# Shaping an antibody Fv against a MerR-type helix-turn-helix protein

The binder covered a mostly helical surface that mixed charged side chains with aromatic and aliphatic ones. This surface belonged to an HTH MerR-type domain-containing protein from Chloroflexota, of which the sequence below may be a single domain.

Target: MATKKDDPLYVISVAARMIGVHPQTLRYYERAGLIEPARSEGNHRYYSERNLERLRLIKMMMDDMGMNLAGVEVVLKLTEKVRAQEYQIKQLILENRRLISEQEMPALKGGDLSKR

Starting antibody Fv: VH: EVQLQQSGAEIVRSGASVKLSCAASGFTFTAKSMHWVKQRPEQGLEWIGWINLKTGSTAYAPKFQGKATMTADTSSNTAYLQLSRLTSEDTAVYFCNGEYIGYNDPLENYWGQGTTLTVSS VL: DVLMTQTPLSLPVSLGDQASISCRSSQSLALYKDIYLLEWYLQKPGQSPKLLIYKASNRASGVPDRFSGSGSGTDFTLKISRVEAEDLGVYYCFQGYQDPLTFGGGTKLEIK

Predicted complex (target, then binder):
């Protein structure tokens, strides 16, 4: 489910100024698969708050941690995998709870209480 | 052993459209983007655009806006270049170029063998 | 658009010579600090281009160490320390930073 953080809010020039990089750096990151902005009608790219969070993380990893782009890509990919697995675990927990409830409900409805 | 296999030579009449293909195969194919490059007879290389193979995101050189359309099919690892309203200026060899970033930060790229397009009047 | 100017346009050599090819961009190719998105390609007759150098100075896999790239900002150089017959062809520089991405005009390396 999309969140408000995924709303396409900023054109490339604004996003680049907010991050402190050249707009072409953002296009390179898109080409390299490090970010995935939305497209509007007519070729304009729009960046969400979630895109900006990811870009700030990329910049922090390179500036403060001295990481190269290959390392940044690995960290971002692993982070995506962890988040996807966490979501999957949550869904499985919910389904497990539903299935357990259905087993108990049939037993209570099935007439076991009505017969001895 | 990544390979980019491009579709065969085409002869197409002026005014028509054509769709060229570039199929990737190999042991570990992790391409991020595919570039398309035009080379007219005895001329230099001319960049058409890139397409991100996962997201379908594109960028085009201004000369090819409205002329070229890049698409990708992630299920078959195939990129496509469609050229519309063909003229003699479109007669050229068209290359695909897959761009990959390896784990040790080497740029790896691979080129298809090229597709010769001839536009007849 | 970033204009990529290669010099010379033709470079006649004898086998075993050193060769040097210059590429100048009209704008900086710096992605981040000392990372420049400048590539060198060799295209032999009838073949697809082959990547030689990426990020201005890194040799691609399988490229002999007689090839070296250098430069920064807007000025880049490809050097071949001892030209061999298999090195003949057309060399292109390519900037992969600013859309639209652009090739240089090419430098033909050929026998005197």
């Amino acid at each position: 489910m999309a969140t408000k953080k995924d709303d396409p809010l900023y054109v490339i020039s604004v996003a680049a100024r907010m991050i402190g990089v050249h707009p072409q750096t953002l296009r390179y990151y898109e080409r390299a698969g490090l970010i995935e902005p939305a497209r509007s009608e007519g070729n304009h790219r729009y960046y969400s708050e979630r895109n900006l969070e990811r870009l700030r993380l990329i910049k922090m990893m390179m500036d403060d941690m001295g990481m190269n782009l290959a390392g940044v890509e690995v960290v971002l990919k692993l982070t995506e995998k962890v988040r996807a697995q966490e979501y999957q675990i949550k869904q499985l927990i919910l389904e497990n709870r539903r299935l357990i409830s259905e087993q108990e409900m049939p037993a209570l409805k099935g007439g076991d209480l009505s017969k001895r | 052993e990544v390979q980019l296999q491009q579709s065969g030579a085409e002869i197409v009449r002026s005014g028509a459209s054509v769709k060229l293909s570039c199929a990737a195969s190999g042991f570990t194919f992790t391409a991020k983007s595919m570039h398309w490059v035009k080379q007219r007879p005895e001329q230099g290389l001319e960049w058409i655009g890139w397409i991100n193979l996962k997201t379908g995101s594109t960028a085009y050189a201004p000369k090819f806006q409205g002329k070229a359309t890049m698409t990708a099919d992630t299920s078959s690892n195939t990129a496509y270049l469609q050229l519309s309203r063909l003229t003699s200026e479109d007669t050229a060899v068209y290359f695909c170029n897959g761009e990959y970033i390896g784990y040790n930060d080497p740029l790896e790229n691979y080129w298809g063998q090229g597709t010769t397009l001839t536009v007849s009047s | 658009d970033v204009l990529m100017t290669q010099t010379p346009l033709s470079l006649p050599v004898s086998l075993g010579d050193q060769a040097s090819i210059s590429c100048r961009s009209s704008q900086s190719l710096a992605l981040y600090k000392d990372i420049y998105l400048l590539e060198w390609y060799l295209q032999k007759p009838g073949q697809s281009p082959k990547l030689l150098i990426y990020k201005a100075s890194n040799r691609a896999s399988g490229v002999p160490d007689r090839f070296s790239g250098s430069g920064s900002g807007t000025d880049f150089t490809l050097k071949i320390s001892r030209v061999e017959a298999e090195d003949l062809g057309v060399y292109y520089c390519f900037q992969g930073y600013q859309d639209p991405l652009t090739f240089g005009g090419g430098t033909k390396l050929e026998i005197k």

Binder residues are marked HC (heavy chain) or LC (light chain) and numbered sequentially along each chain; unmarked residues belong to the target. At the start, HC His35, HC Trp50, HC Glu99 and LC Gly96 surrounded target Arg31. The light-chain loops also covered Gln24, Thr25, Arg27 and Tyr28 and reached Met62 and Asp63. Every structure and binding outcome here was predicted, and none was measured.

## Trial 1

HC Tyr100Gln + HC Tyr103Phe gave a better predicted binder, which became the current lead. HC position 100 had no steady target contact before or after. Without its hydroxyl, the HC 103 ring left Val74 and only grazed Ala70, Glu73 and Lys77, while HC Ile101 gained contact with Ala32. That new packing may have helped, but neither swap could be credited alone.

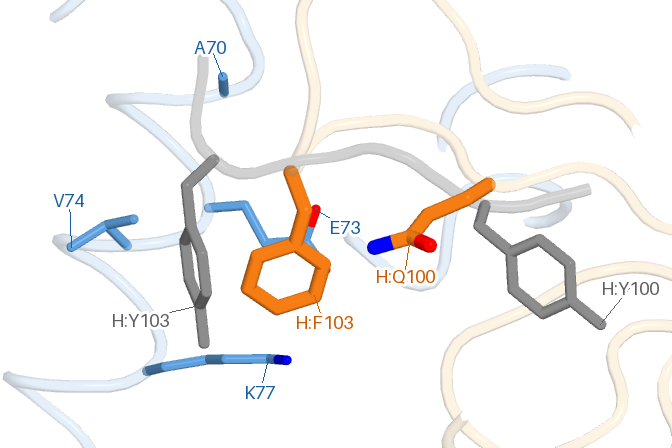
HC Tyr100Gln + HC Tyr103Phe, with old side chains in gray, new ones in orange and target Ala70, Glu73, Val74 and Lys77 in blue. Each close-up shows one of several predicted models, with close polar atoms joined by dashes; the discussion ignores those that don't recur across predictions.

## Trial 2

HC Asn52Gln + LC Leu31Phe was predicted to boost binding, and both swaps were kept. HC Gln52 lay against Arg31 and Gly33, where the asparagine had hydrogen-bonded to the backbone of Glu30 and Arg31. LC Phe31 retained leucine's contacts with Thr25 and Tyr28 and added Tyr29 and Met62. The broader ring plausibly filled this largely nonpolar patch better.

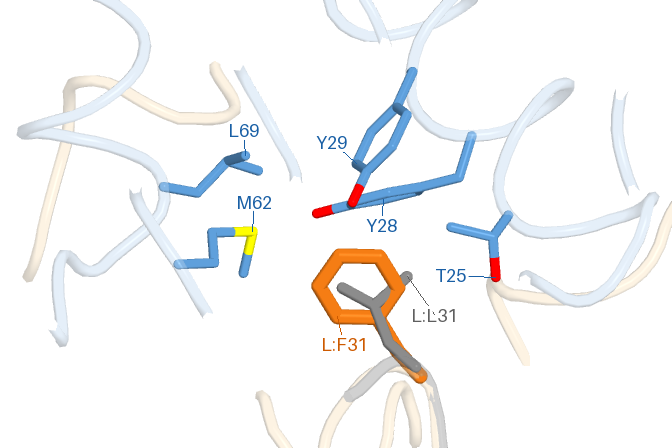
LC Leu31Phe among target Thr25, Tyr28, Tyr29, Met62 and Leu69.

## Trial 3

LC Phe31Met + LC Leu101Gly brought a large predicted loss and was discarded. The flexible methionine reached Leu69 but gave up Tyr29 and Met62. Glycine removed a faint contact with Arg31 and may have loosened its loop. HC Gln52 and HC Ser57 also lost packing, and a new salt bridge from HC Lys54 to Glu36 evidently did not compensate.

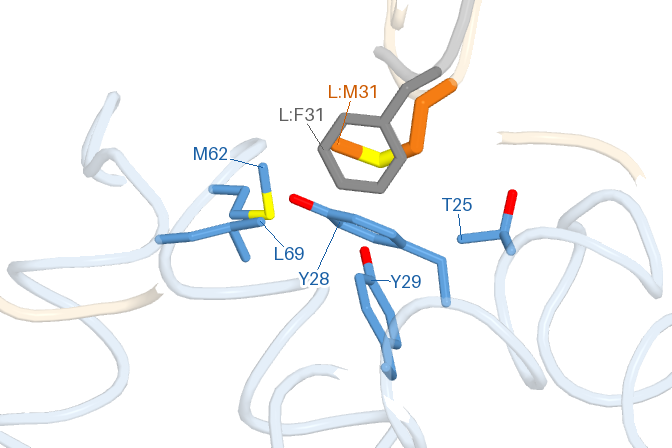
LC Phe31Met with target Tyr28, Tyr29, Met62 and Leu69.

## Trial 4

HC Thr58Arg + LC Phe31Trp was predicted to be neutral, so the current lead stood. HC position 58 hydrogen-bonded to Arg39 and Arg45 through its backbone, which either residue could supply. Tryptophan kept the phenylalanine's partners and added Leu69, without evident benefit.

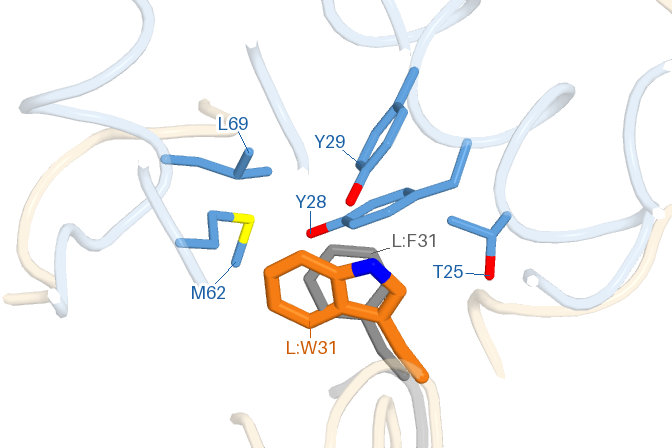
LC Phe31Trp beside target Thr25, Tyr28, Tyr29, Met62 and Leu69.

## Trial 5

HC Ile101Tyr + LC Asp99Glu left predicted binding about the same and was not adopted. The tyrosine kept isoleucine's contact with Ala32 but lost Tyr28. The longer acid moved its salt bridge from Arg27 to Arg45, which lost its hydrogen bond to the HC Thr58 backbone. This looked like an even exchange.

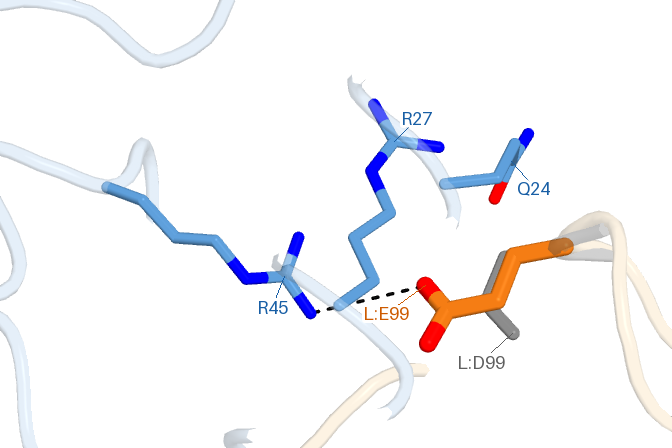
LC Asp99Glu with target Gln24, Arg27 and Arg45.

## Trial 6

HC Phe103His + LC Leu101Gln made little predicted difference, and the current lead remained. HC Phe103, which rested on Val74 in the current lead, gave way to a histidine with no steady contact. LC position 101 still only brushed Arg31. HC His35 lost contact with Arg31 as HC Lys32 met Ala32. The Val74 contact appeared dispensable.

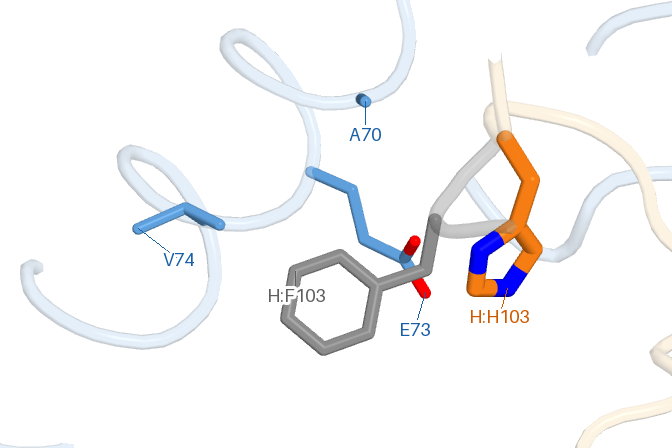
HC Phe103His shown with target Ala70, Glu73 and Val74.

## Trial 7

HC Thr55Phe + HC Ser57Arg + LC Tyr32Gly + LC Leu101Phe was predicted to be strongly deleterious and was dropped. The complex could not be modelled reliably, so the new contacts were unknown. Previously, HC Thr55 had touched Glu36, HC Ser57 had hydrogen-bonded to Glu30, and LC Tyr32 had engaged Met62 and Asp63. Crowding by larger side chains or removal of the tyrosine could have contributed.

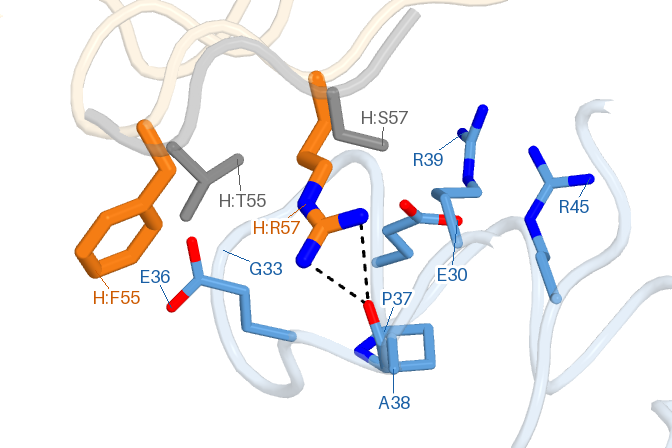
HC Thr55Phe + HC Ser57Arg with target Glu30, Glu36, Arg39 and Arg45.

## Trial 8

HC Ala59Lys + HC Phe103Tyr + LC Lys33Met + LC Tyr97Thr produced a far poorer predicted binder, which was set aside. No trustworthy placement emerged to explain it. Judging from the old contacts, the new lysine may have been repelled by nearby Arg27 and Arg45, and threonine may not have replaced LC Tyr97 against Gln24 and Thr25.

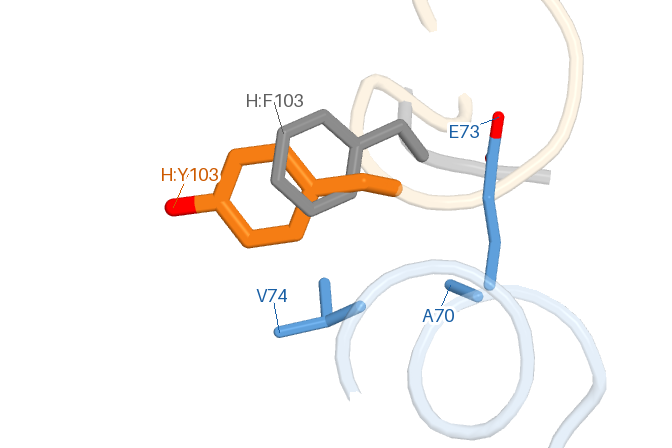
HC Phe103Tyr with target Ala70, Glu73 and Val74.

## Trial 9

HC Phe103Leu + LC Asp99Thr was predicted to diminish binding and was not kept. Leucine left Val74 and merely skimmed Ala70 and Glu73. Threonine preserved the backbone hydrogen bond to Gln24 but lost both the packing and the salt bridge with Arg27. Since losing Val74 had been tolerated in trial 6, the missing acid was the likelier cause.

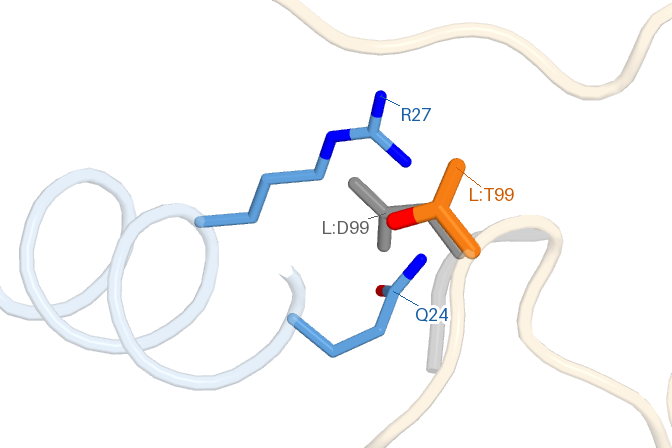
LC Asp99Thr beside target Gln24 and Arg27.

## Trial 10

LC Ala30Leu + LC Tyr97Phe + LC Gln98His + LC Asp99Glu yielded a predicted gain and became the current lead. LC Phe97 traded a hydrogen bond to Thr25 for contact with His22, a suitable partner for an aromatic ring, and stayed against Gln24, as did LC His98. LC Leu30 made no steady contact. LC Glu99 repeated the switch to Arg45 from neutral trial 5, hinting that the other swaps contributed, though none was isolated.

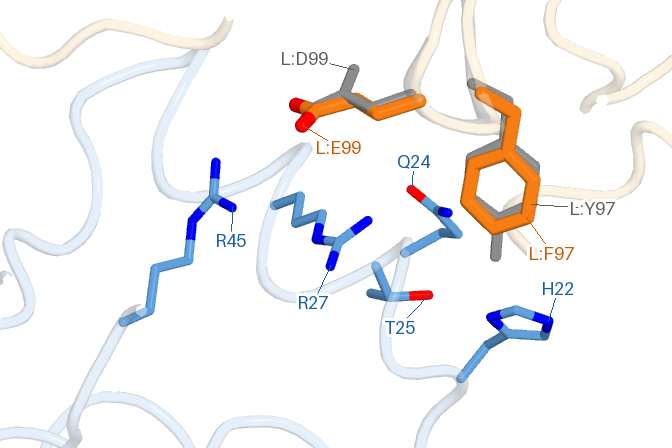
LC Tyr97Phe + LC Asp99Glu with target His22, Gln24, Thr25, Arg27 and Arg45.

## Trial 11

With HC Ser57Met + HC Ala59Ser + HC Ile101Leu + LC Leu101Ile, the Fv was predicted to bind more weakly, so the current lead held. Methionine touched Arg39 but forfeited the serine's hydrogen bond to Glu30. HC Leu101 exchanged Tyr28 for Leu69 and Glu73, while HC Gln52 and LC Phe31 lost some packing. Depriving Glu30 of a hydroxyl partner was one plausible cost.

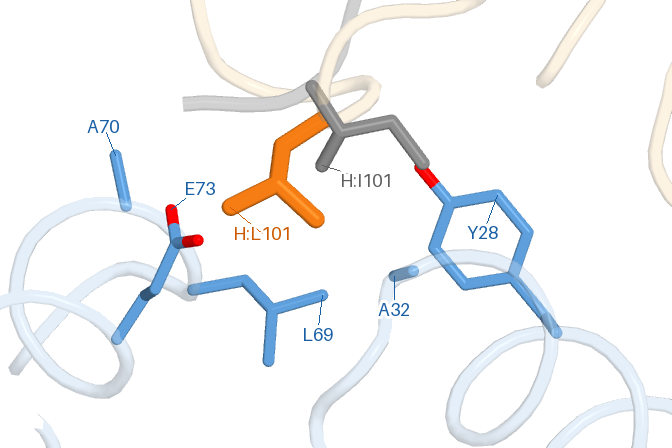
HC Ile101Leu among target Tyr28, Ala32, Leu69 and Glu73.

## Trial 12

HC Trp50Ile + LC His98Leu was a predicted loss and went no further. LC position 98 still touched Gln24. Isoleucine, however, reached only Arg31, whereas tryptophan had also covered Glu30, and both HC His35 and HC Gln52 stopped packing against Arg31. The broad indole probably helped organize this cluster.

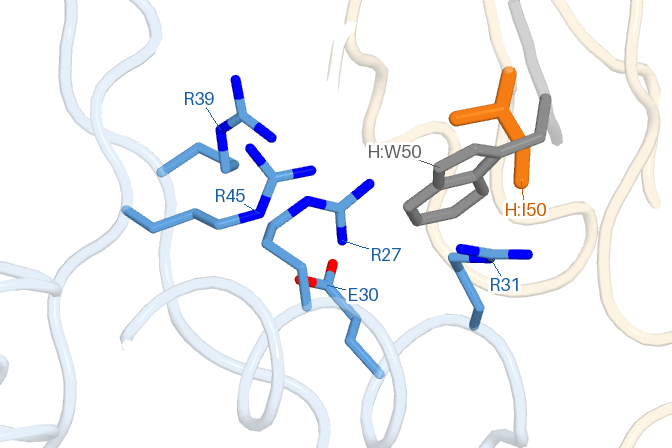
HC Trp50Ile with target Arg27, Glu30 and Arg31.

## Trial 13

HC Lys54Ile + LC Phe31Trp was predicted to be neutral and was not carried forward. The lysine had only a glancing contact with Gly33 to lose. Tryptophan again reached Leu69 and this time hydrogen-bonded to Tyr29. Together with trial 4, this suggested that phenylalanine already supplied most of what the patch rewarded.

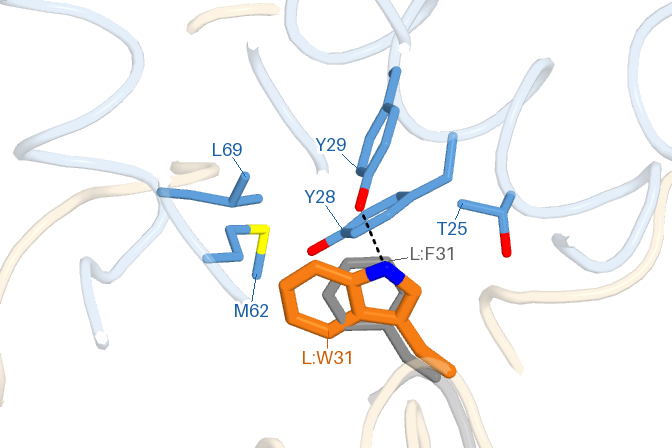
LC Phe31Trp with target Tyr28, Tyr29, Met62 and Leu69.

## Trial 14

HC Glu99Gln + LC Leu37Tyr made a poorer predicted binder, leaving the current lead in place. Glutamine, similar in size but uncharged, lost the salt bridge to Arg31, and the bridge between HC Lys32 and Glu73 also disappeared. LC Tyr37 added a hydrogen bond to Tyr28, but this and other new contacts apparently could not offset the lost charge pairs.

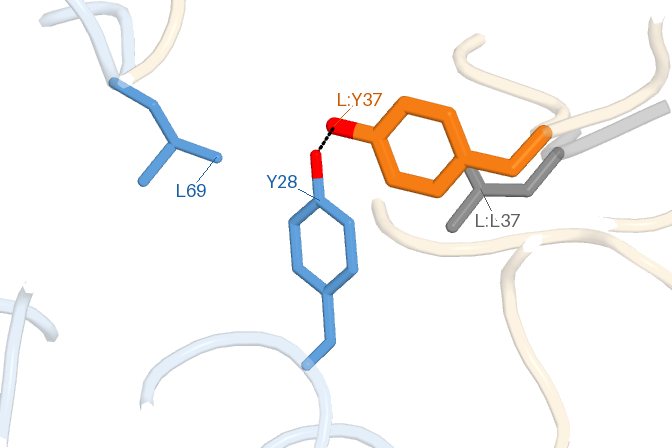
LC Leu37Tyr beside target Tyr28 and Leu69.

## Trial 15

LC Phe31Trp + LC Leu37Met + LC Gly96Glu + LC Phe97Asn was predicted to diminish binding sharply and was rejected. LC Glu96 formed a salt bridge with Arg31, but the binder shifted: LC Trp31 lost Tyr29 and Met62, LC Met37 lost Tyr28, and LC Asn97 left His22 and Gln24. Because tryptophan had been tolerated twice, the other swaps were more suspect, perhaps including a side chain forced into glycine's space.

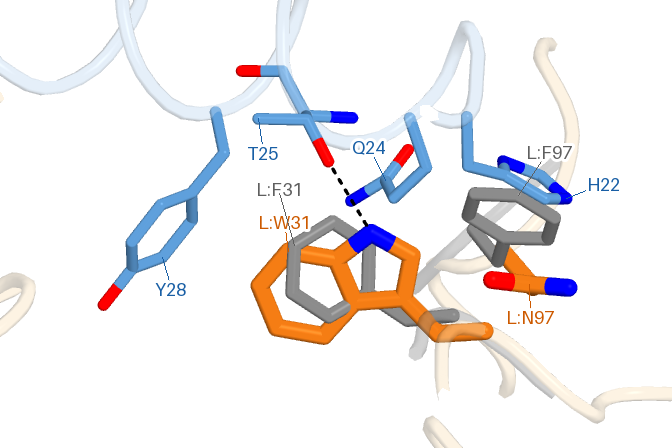
LC Phe31Trp + LC Phe97Asn with target His22, Gln24, Thr25 and Tyr28, the old binder overlaid on the new pose.

## Trial 16

After HC Thr55Ser + LC Tyr32Lys, predicted binding was essentially unchanged, and the current lead was retained. Serine still touched Glu36. Lysine preserved the tyrosine's packing against Met62 and the hydrogen bond to its backbone, but dropped the bonds to Asp63, which therefore seemed inessential.

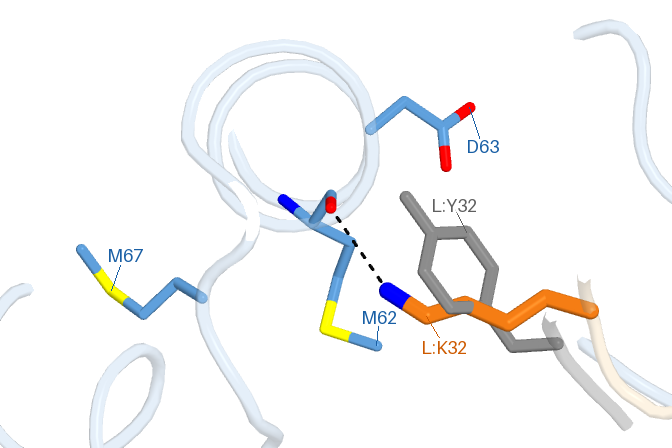
LC Tyr32Lys with target Met62, Asp63 and Met67.

## Trial 17

HC Gln52Asn + HC Phe103Tyr + LC Phe31Leu + LC His98Gln was predicted to be deleterious and was not adopted. Each swap restored a starting residue. LC Leu31 kept only Tyr28, losing Thr25, Tyr29 and Met62. HC Asn52 replaced packing with a hydrogen bond to the Arg31 backbone, and HC Tyr103 moved from Val74 to Ala70. Reduced packing was a likely cause, mirroring trial 2.

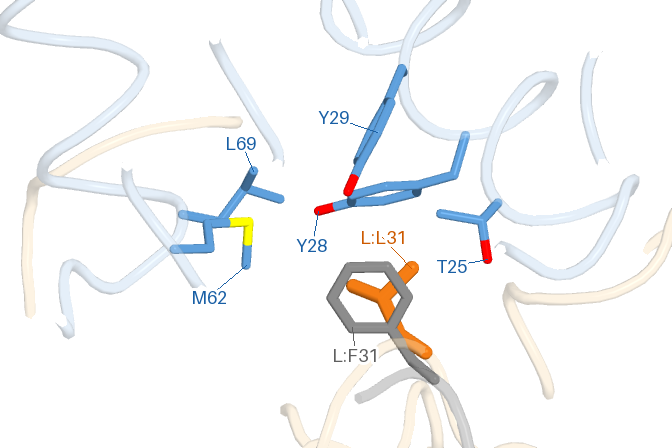
LC Phe31Leu among target Thr25, Tyr28, Tyr29, Met62 and Leu69.

## The final design

The best design came from trial 10 and was a far better predicted binder than the start. It carried HC Asn52Gln + HC Tyr100Gln + HC Tyr103Phe and LC Ala30Leu + LC Leu31Phe + LC Tyr97Phe + LC Gln98His + LC Asp99Glu.

Final sequence: VH: EVQLQQSGAEIVRSGASVKLSCAASGFTFTAKSMHWVKQRPEQGLEWIGWIQLKTGSTAYAPKFQGKATMTADTSSNTAYLQLSRLTSEDTAVYFCNGEQIGFNDPLENYWGQGTTLTVSS VL: DVLMTQTPLSLPVSLGDQASISCRSSQSLLFYKDIYLLEWYLQKPGQSPKLLIYKASNRASGVPDRFSGSGSGTDFTLKISRVEAEDLGVYYCFQGFHEPLTFGGGTKLEIK

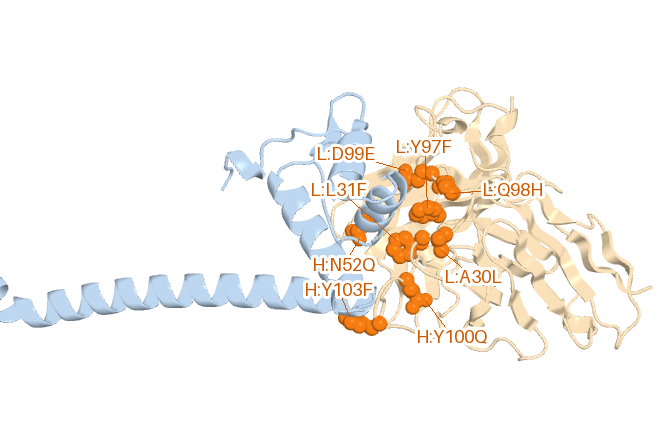
The whole final complex, with the target in pale blue, the binder in pale orange and side chains that differ from the start as orange spheres.

## What this target wants from a binder

Because swaps always came in groups, these preferences were inferred. The predictions favored enclosing target Arg31 with an acid at HC 99, tryptophan at HC 50 and glutamine at HC 52, with glycine retained at LC 96 and a small hydrogen-bond donor at HC 57 for Glu30. They favored an aromatic ring at LC 31 against Thr25, Tyr28, Tyr29 and Met62, where phenylalanine sufficed. They also favored an aromatic at LC 97 beside Gln24 and an acid at LC 99 for Arg27 or Arg45.

HC 103 and LC 32 tolerated some variation. The changes to avoid were those that accompanied predicted losses: neutralizing either acid, removing the rings at HC 50, LC 31 or LC 97, enlarging HC 57 or LC 96, and introducing glycine into the light-chain loops.